# Nanobody edits against a Leptospira metal-binding protein

The surface this nanobody covered on its target, a metal-binding protein from Leptospira, was a patchwork of loops and helical segments, with acidic side chains beside nonpolar ones. Every structure and outcome here was computed, and none was verified experimentally.

Target sequence: MNLISLFQRRKEGQIQNVESVSADWEEAIFICSKCAMKISGETNGRRTRLKSELKDALRLEGILGVKVLEVSCLDVCERNRIAIGSSINSKLSKNILLSPPGISGKKLLPIIFPDRFKS

Starting nanobody: EVQLVESGGGVVQPGGSLRLSCAASGFTLEKFAMSWVRQAPGKGPEWVSSIFASGSFAMYADSVKGRFTISRDNSKNTLYLQMNSLRPEDTALYYCAKEKSVGNRWERSSQGTLVTVSS

Modelled complex:
Amino acid sequence: MNLISLFQRRKEGQIQNVESVSADWEEAIFICSKCAMKISGETNGRRTRLKSELKDALRLEGILGVKVLEVSCLDVCERNRIAIGSSINSKLSKNILLSPPGISGKKLLPIIFPDRFKS
Amino acid sequence: EVQLVESGGGVVQPGGSLRLSCAASGFTLEKFAMSWVRQAPGKGPEWVSSIFASGSFAMYADSVKGRFTISRDNSKNTLYLQMNSLRPEDTALYYCAKEKSVGNRWERSSQGTLVTVSS
């Protein structure tokens, strides 16, 4: 199936207007929100606890250019664990981290970042 | 004015050691994760090492792991790179930066210090 050809038939010209802008981030950490919702205390209905923990730890450690995002699923579900992916880890080892409940962002950051050593 | 001034480079034989310094002025080093980046002649920038603002965790490129040690002295607003067991492929202009990036997105805002490893 040729999706580009299909879109061109529907609205000629719109496909040619794909533009880019600079972003102020280069890496991302992904937190599975479905995993967190299954564990008491890991969400407050608006945000996972881990998003707050990681954003605070990133700020306190002065780490720039990293975005923390909640995603619905990372296709890895384990009982009493929260799946965490990252652009840092996925390039090198294709690993999904399985975080225990209650872990602090300070403890988790070094675990997320060691895969950078394999660049 | 925000400035980073690198020093400690020079010419050494293979197997030698050098200690690089990066003195910061115009901002408080302790609030930022810091990186060392190098650029060999005719090549793009290469990430070498990073350290968290607290100094609690350090990261290294595979090519320098076990030979280089990053450190910081926040009371002197200075970042260091101890380089041991130097090899000819470590020859490069070394500079420090506040920001982490992947690949060749590092932009130099300082002069750097030249390290030449040759017999």
């Amino acid at each position: 199936m040729n999706l580009i050809s299909l879109f061109q038939r529907r609205k000629e010209g719109q496909i040619q207007n794909v533009e880019s802008v600079s972003a102020d981030w280069e890496e991302a950490i992904f937190i599975c929100s479905k995993c967190a919702m299954k564990i008491s205390g890991e969400t407050n209905g608006r945000r996972t606890r881990l998003k707050s923990e990681l954003k605070d730890a990133l700020r306190l450690e002065g780490i720039l250019g990293v975005k923390v995002l909640e995603v619905s699923c990372l296709d890895v579900c384990e009982r009493n664990r929260i799946a965490i992916g990252s652009s840092i880890n996925s390039k090198l080892s294709k690993n999904i981290l399985l975080s225990p409940p209650g872990i602090s962002g300070k403890k988790l950051l070094p675990i997320i970042f060691p895969d950078r050593f394999k660049s | 004015e925000v400035q980073l001034v690198e020093s400690g480079g020079g010419v050494v034989q293979p197997g030698g050691s050098l200690r690089l310094s990066c003195a910061a002025s115009g901002f408080t080093l302790e609030k930022f994760a810091m990186s060392w980046v190098r650029q060999a002649p005719g090549k793009g920038p290469e990430w070498v090492s990073s350290i968290f603002a607290s100094g609690s965790f350090a990261m290294y490129a595979d090519s320098v792991k076990g030979r280089f040690t990053i450190s910081r002295d926040n009371s002197k607003n200075t970042l260091y790179l101890q380089m041991n067991s130097l090899r000819p492929e470590d020859t490069a202009l070394y500079y420090c930066a506040k920001e982490k990036s992947v690949g060749n997105r590092w932009e130099r805002s300082s002069q750097g210090t030249l390290v030449t490893v040759s017999s």

Numbering runs sequentially along each chain, with no antibody scheme. Edited residues always belong to the binder, and each trial was built on and compared with the incumbent, the best design up to then.

## The CDR3 loop and the proline patch

In trial 1, it was serine in place of Lys100 and phenylalanine in place of Arg105 that were tested: predicted binding worsened greatly. Arg105 had rested against target Glu26, which Lys100 grazed, and the variant could not be placed reliably. Removing positive charge beside an acid may have been the cost.

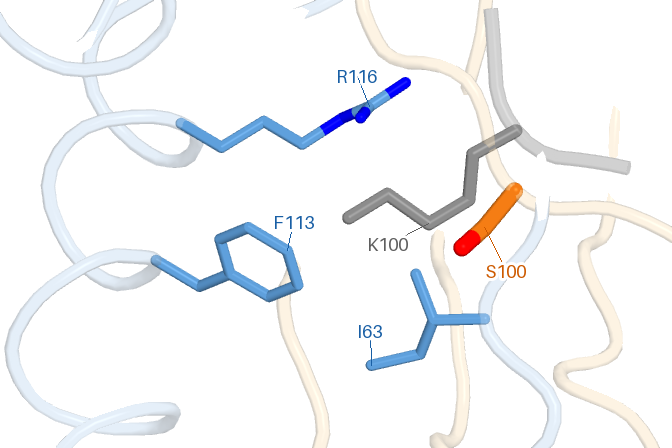
Serine in place of Lys100, overlaid on the incumbent's pose near target Ile63, Phe113 and Arg116, with the old side chain gray, the new one orange and target residues blue. These views use one predicted model apiece and draw its polar contacts as dashes; the description keeps to bonds found in a majority of the models.

Trial 2's change, threonine in place of Phe57 and leucine in place of Ser101, sharply decreased modelled affinity. Phe57 had lain against target Pro110 and Pro114, while Ser101 only brushed target Glu26 and Arg116. No dependable pose emerged, but aromatic rings stack well on prolines, and threonine probably could not substitute.

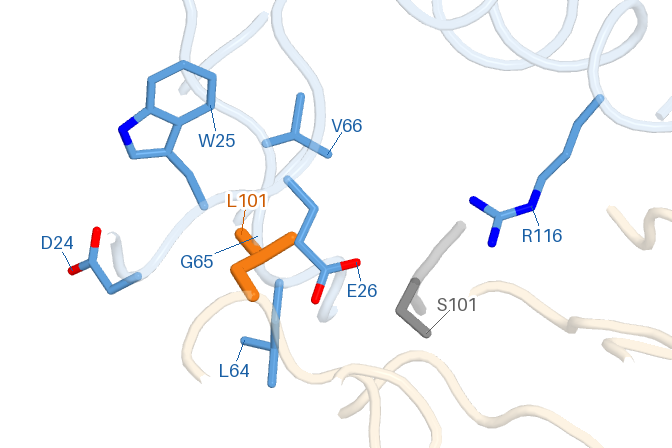
Leucine in place of Ser101, overlaid near target Glu26, Leu64 and Arg116.

The likely effect of trial 3, aspartate in place of Glu99 and arginine in place of Val102, was weaker predicted binding. Glu99 had skimmed target Leu64, and Val102 target Glu26 and Glu27. With the new pose uncertain, those faint contacts did not explain the decline.

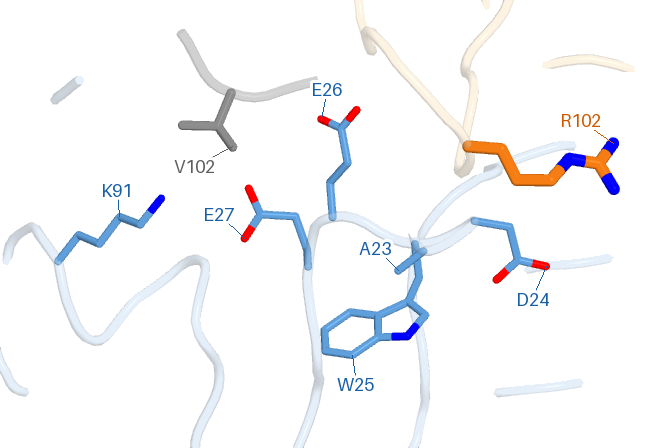
Arginine in place of Val102, overlaid near target Asp24, Glu26 and Glu27.

For trial 4's binder, carrying proline in place of Ser56 and asparagine in place of Val102, computed association was strongly disfavored. Ser56 had lightly touched target Glu61, and Val102 was similarly peripheral. The variant found no clear position, perhaps because proline constrained the binder loop next to Phe57.

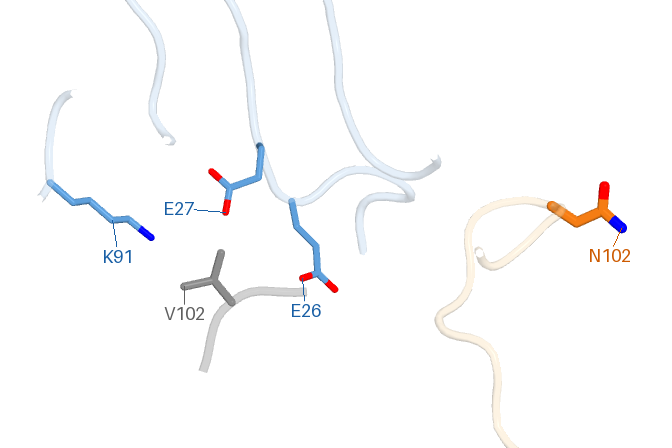
Asparagine in place of Val102, overlaid near target Glu26, Glu27 and Lys91.

The trial 5 variant, with serine in place of Phe57 and arginine in place of Lys100, was predicted to be a far weaker binder. Its placement was unresolved. Arginine preserved the charge near target Glu26, so suspicion fell more on losing the ring that had covered the target prolines.

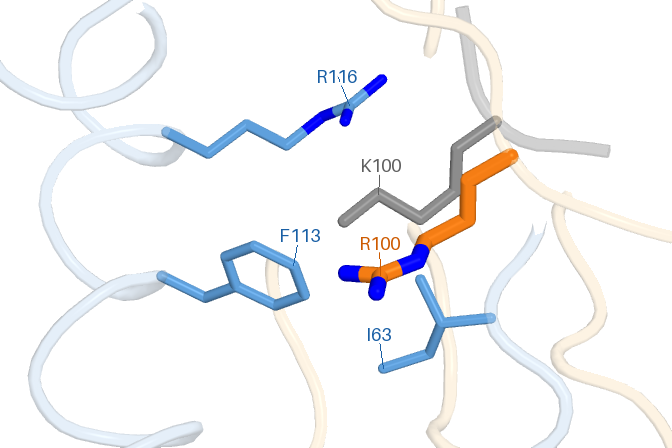
Arginine in place of Lys100, overlaid near target Ile63, Phe113 and Arg116.

When trial 6 put valine in place of Phe57 and arginine in place of Ser101, expected affinity fell steeply. No trustworthy complex resulted. Valine, though nonpolar, may have been too short to cover target Pro110 and Pro114, but Phe57 was never edited alone.

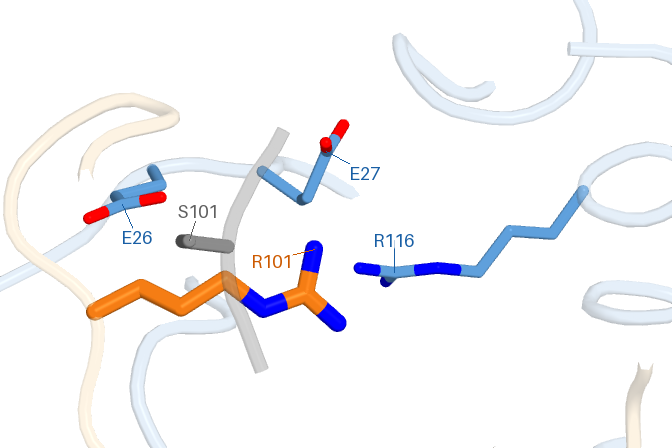
Arginine in place of Ser101, overlaid near target Glu26, Glu27 and Arg116.

## The backbone pairing and its neighbors

In trial 7, it was tyrosine in place of Phe32 and histidine in place of Ala33 that went in: modelled binding worsened severely. Phe32 had made only glancing contacts, but Ala33 had formed backbone hydrogen bonds with target Glu61 and Gly62 and nestled against target Ile63. A rigid, polar ring may have fitted poorly there, though the new pose was too uncertain to tell.

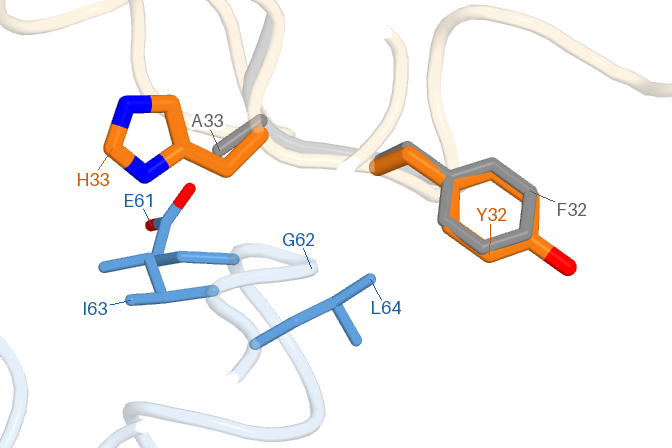
Histidine in place of Ala33 and tyrosine in place of Phe32, overlaid near target Glu61 through Leu64.

Trial 8's change, histidine in place of Glu99 and phenylalanine in place of Arg105, greatly decreased predicted affinity. The binder had no convincing placement. As in trial 1, an uncharged ring replaced the arginine against target Glu26, a plausible shared cause.

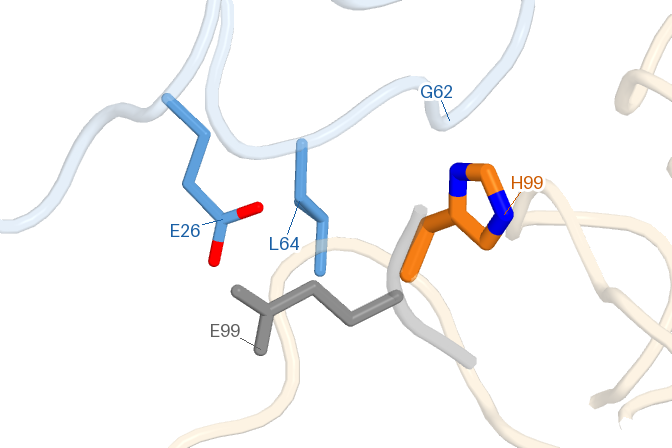
Histidine in place of Glu99, overlaid near target Glu26, Gly62 and Leu64.

The expected effect of trial 9, leucine in place of Phe32 and tryptophan in place of Lys100, was much weaker binding. Phe32 had just reached target Glu61, Gly62 and Leu64, and Lys100 target Glu26. Neither those contacts nor the unsettled new pose accounted for the loss.

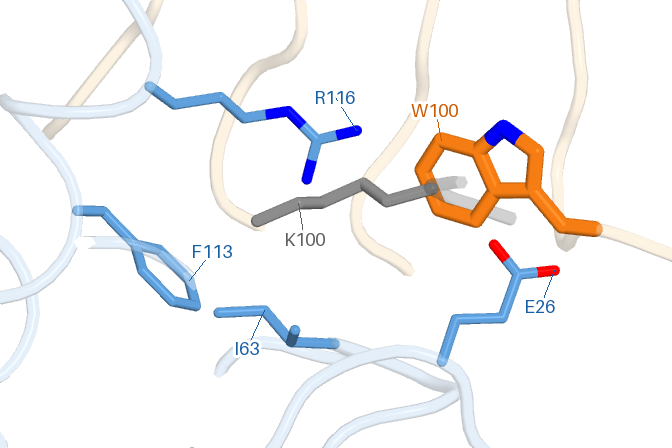
Tryptophan in place of Lys100, overlaid near target Glu26, Phe113 and Arg116.

For trial 10's binder, carrying proline in place of Ala53 and aspartate in place of Lys100, predicted association was heavily disfavored. Ala53 had hydrogen-bonded through its backbone to target Glu61. Proline lacks an amide hydrogen and aspartate could repel target Glu26, so either might explain why no firm pose appeared.

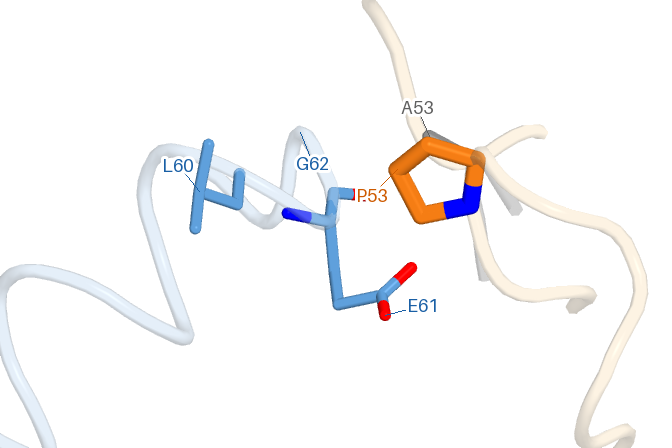
Proline in place of Ala53, overlaid near target Leu60, Glu61 and Gly62.

## Around the target's phenylalanines

The trial 11 variant, with asparagine in place of Ser54 and leucine in place of Met59, was modelled as a far weaker binder. Ser54 had hydrogen-bonded to target Glu61, and Met59 had leaned on target Phe113 and Phe117. Both fits may have suffered, although the new arrangement was undetermined. The starting design remained the incumbent.

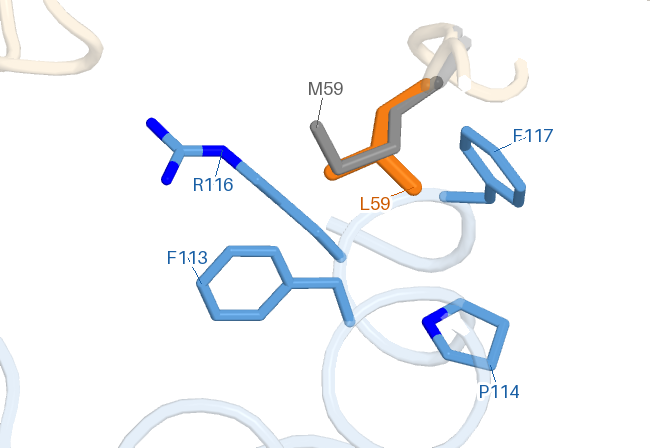
Leucine in place of Met59, overlaid near target Phe113, Pro114 and Phe117.

When trial 12 put methionine in place of Ala33 and phenylalanine in place of Trp106, predicted affinity rose. Met33 kept the contacts with target Gly62 and Ile63 and reached target Phe117. Phe106 met that same ring, whereas Trp106 had lacked a lasting partner. The added nonpolar packing apparently outweighed losing hydrogen bonds to target Glu61 from binder positions 33 and 53. Both edits were carried forward.

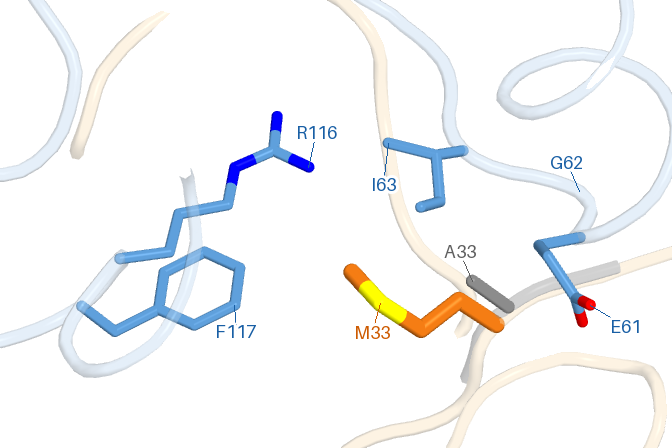
Methionine in place of Ala33, with target Gly62, Ile63 and Phe117.

In trial 13, it was glycine in place of Ser50 and leucine in place of Met59 that were tested: computed binding worsened. Gly50 lost serine's light touch on target Phe117, and Leu59 kept target Phe113 but lost target Pro114, which Met59 contacted in the incumbent. Thinner packing probably mattered more than the backbone hydrogen bond Ala53 regained to target Glu61.

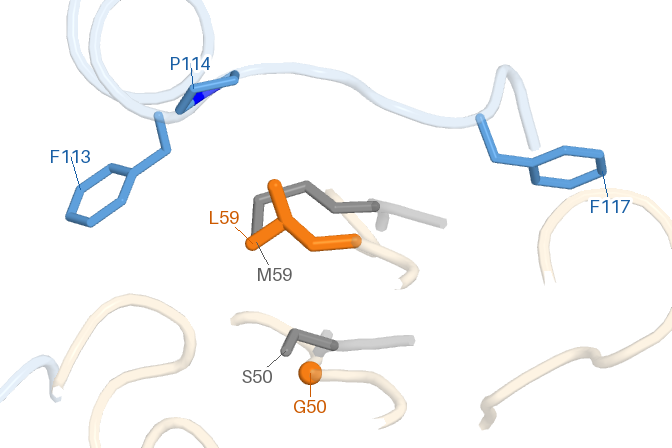
Leucine in place of Met59 and glycine in place of Ser50, with target Phe113, Pro114 and Phe117.

## The acidic patches and their surroundings

Trial 14's change, arginine in place of both Val102 and Asn104, increased predicted affinity. Val102 had only brushed target Ala23 and Glu26, whereas Arg102 settled against target Asp24. Binder position 104 made no persistent contact before or after. Extra positive charge plausibly suited this acidic loop, though Arg102 had also appeared in trial 3's decline, so context seemed to matter. Both arginines stayed.

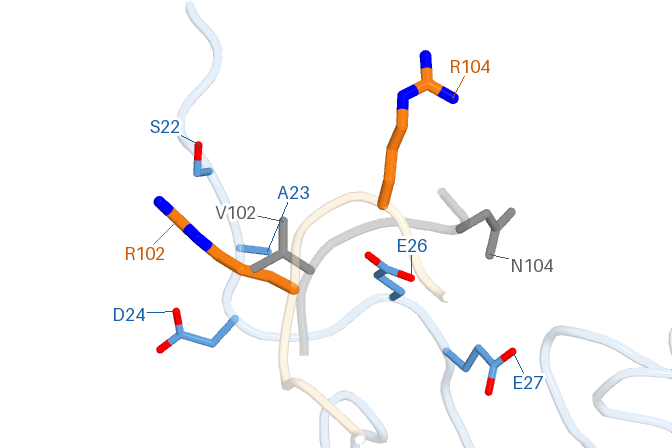
Arginine in place of Val102 and Asn104, with target Ala23, Asp24 and Glu26.

The expected effect of trial 15, serine in place of Glu30 and threonine in place of Ser54, was stronger binding. Thr54 retained serine's hydrogen bonds to target Glu61 and added packing against that residue and target Leu60, presumably through its extra methyl group. Binder position 30 had no steady contact either way, although removing its charge could have contributed. Both edits joined the incumbent.

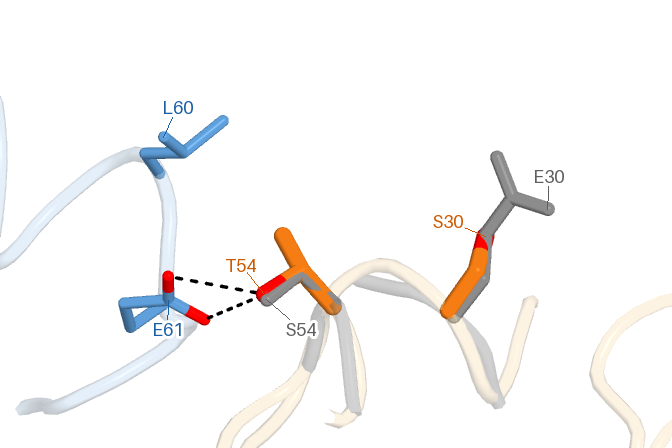
Threonine in place of Ser54 and serine in place of Glu30, with target Leu60 and Glu61.

For trial 16's binder, carrying asparagine in place of Met33 and tyrosine in place of Phe52, modelled association was strongly disfavored. Met33 had bridged target Ile63 and Phe117, while Phe52 sat among target Glu61, Ile63, Leu109 and Pro110. No credible pose remained, possibly because polar groups were costly to bury there.

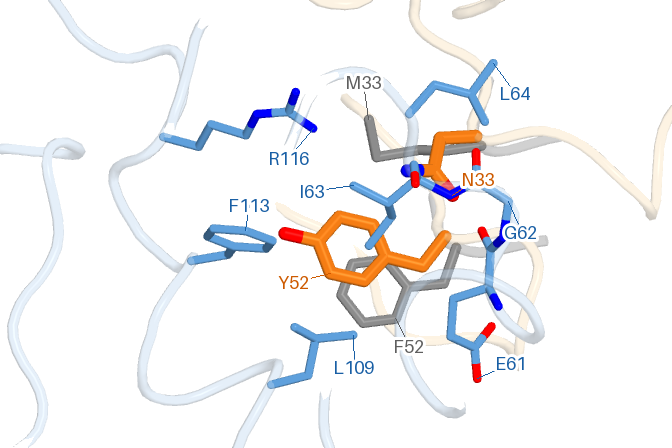
Tyrosine in place of Phe52 and asparagine in place of Met33, overlaid near target Glu61, Ile63 and Leu109.

The trial 17 variant, with tyrosine in place of Ala53 and proline in place of Lys100, was predicted to bind far more weakly. Ala53 had paired its backbone with target Glu61, and Lys100 had grazed target Leu64. Tyrosine may have crowded the pairing, or proline distorted CDR3; the doubtful pose could not distinguish these.

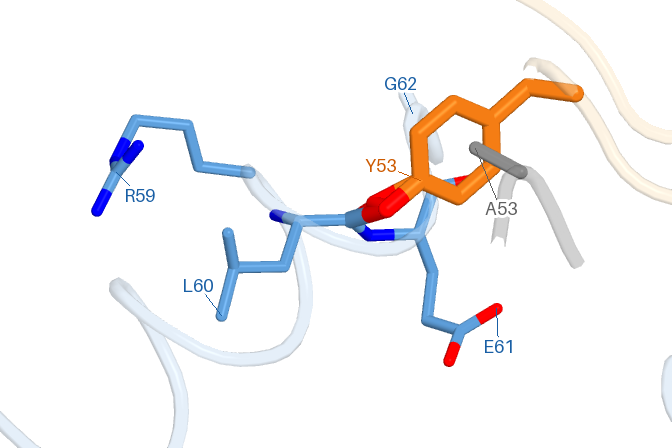
Tyrosine in place of Ala53, with target Arg59 through Gly62.

## The interface as a whole

The best design came from trial 15, included the edits of trials 12 and 14, and was predicted to bind far better than the start.

Final nanobody: EVQLVESGGGVVQPGGSLRLSCAASGFTLSKFMMSWVRQAPGKGPEWVSSIFATGSFAMYADSVKGRFTISRDNSKNTLYLQMNSLRPEDTALYYCAKEKSRGRRFERSSQGTLVTVSS

In its confidently modelled interface, binder Arg102 hydrogen-bonded to target Ser22 and the backbone of target Ala23. Binder Glu99 and Asp62 formed salt bridges with target Arg116 and Lys118, respectively.

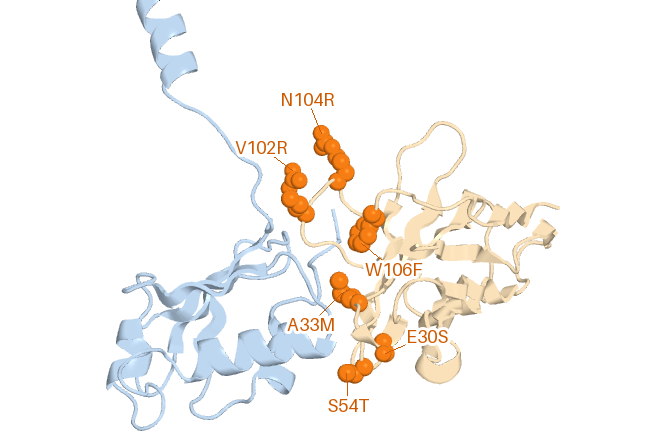
The final complex, with the target pale blue, the binder pale orange and side chains that differ from the start as orange spheres.

Because edits came in pairs, single-residue preferences remained inferences. The predictions favored nonpolar cover for target Ile63, Pro110, Pro114 and Phe117, supplied by binder Met33, Phe52, Phe57, Met59 and Phe106. Beside target Glu61, they favored a small binder residue with a free backbone amide at 53 and a compact hydroxyl side chain at 54. Toward target Asp24 and Glu26, they favored a positively charged CDR3 that retained Glu99. They disfavored binders with polar groups at 33 or 52, no ring at 57, leucine at 59, phenylalanine at 105, bulk at 53, or proline in the contacting loops.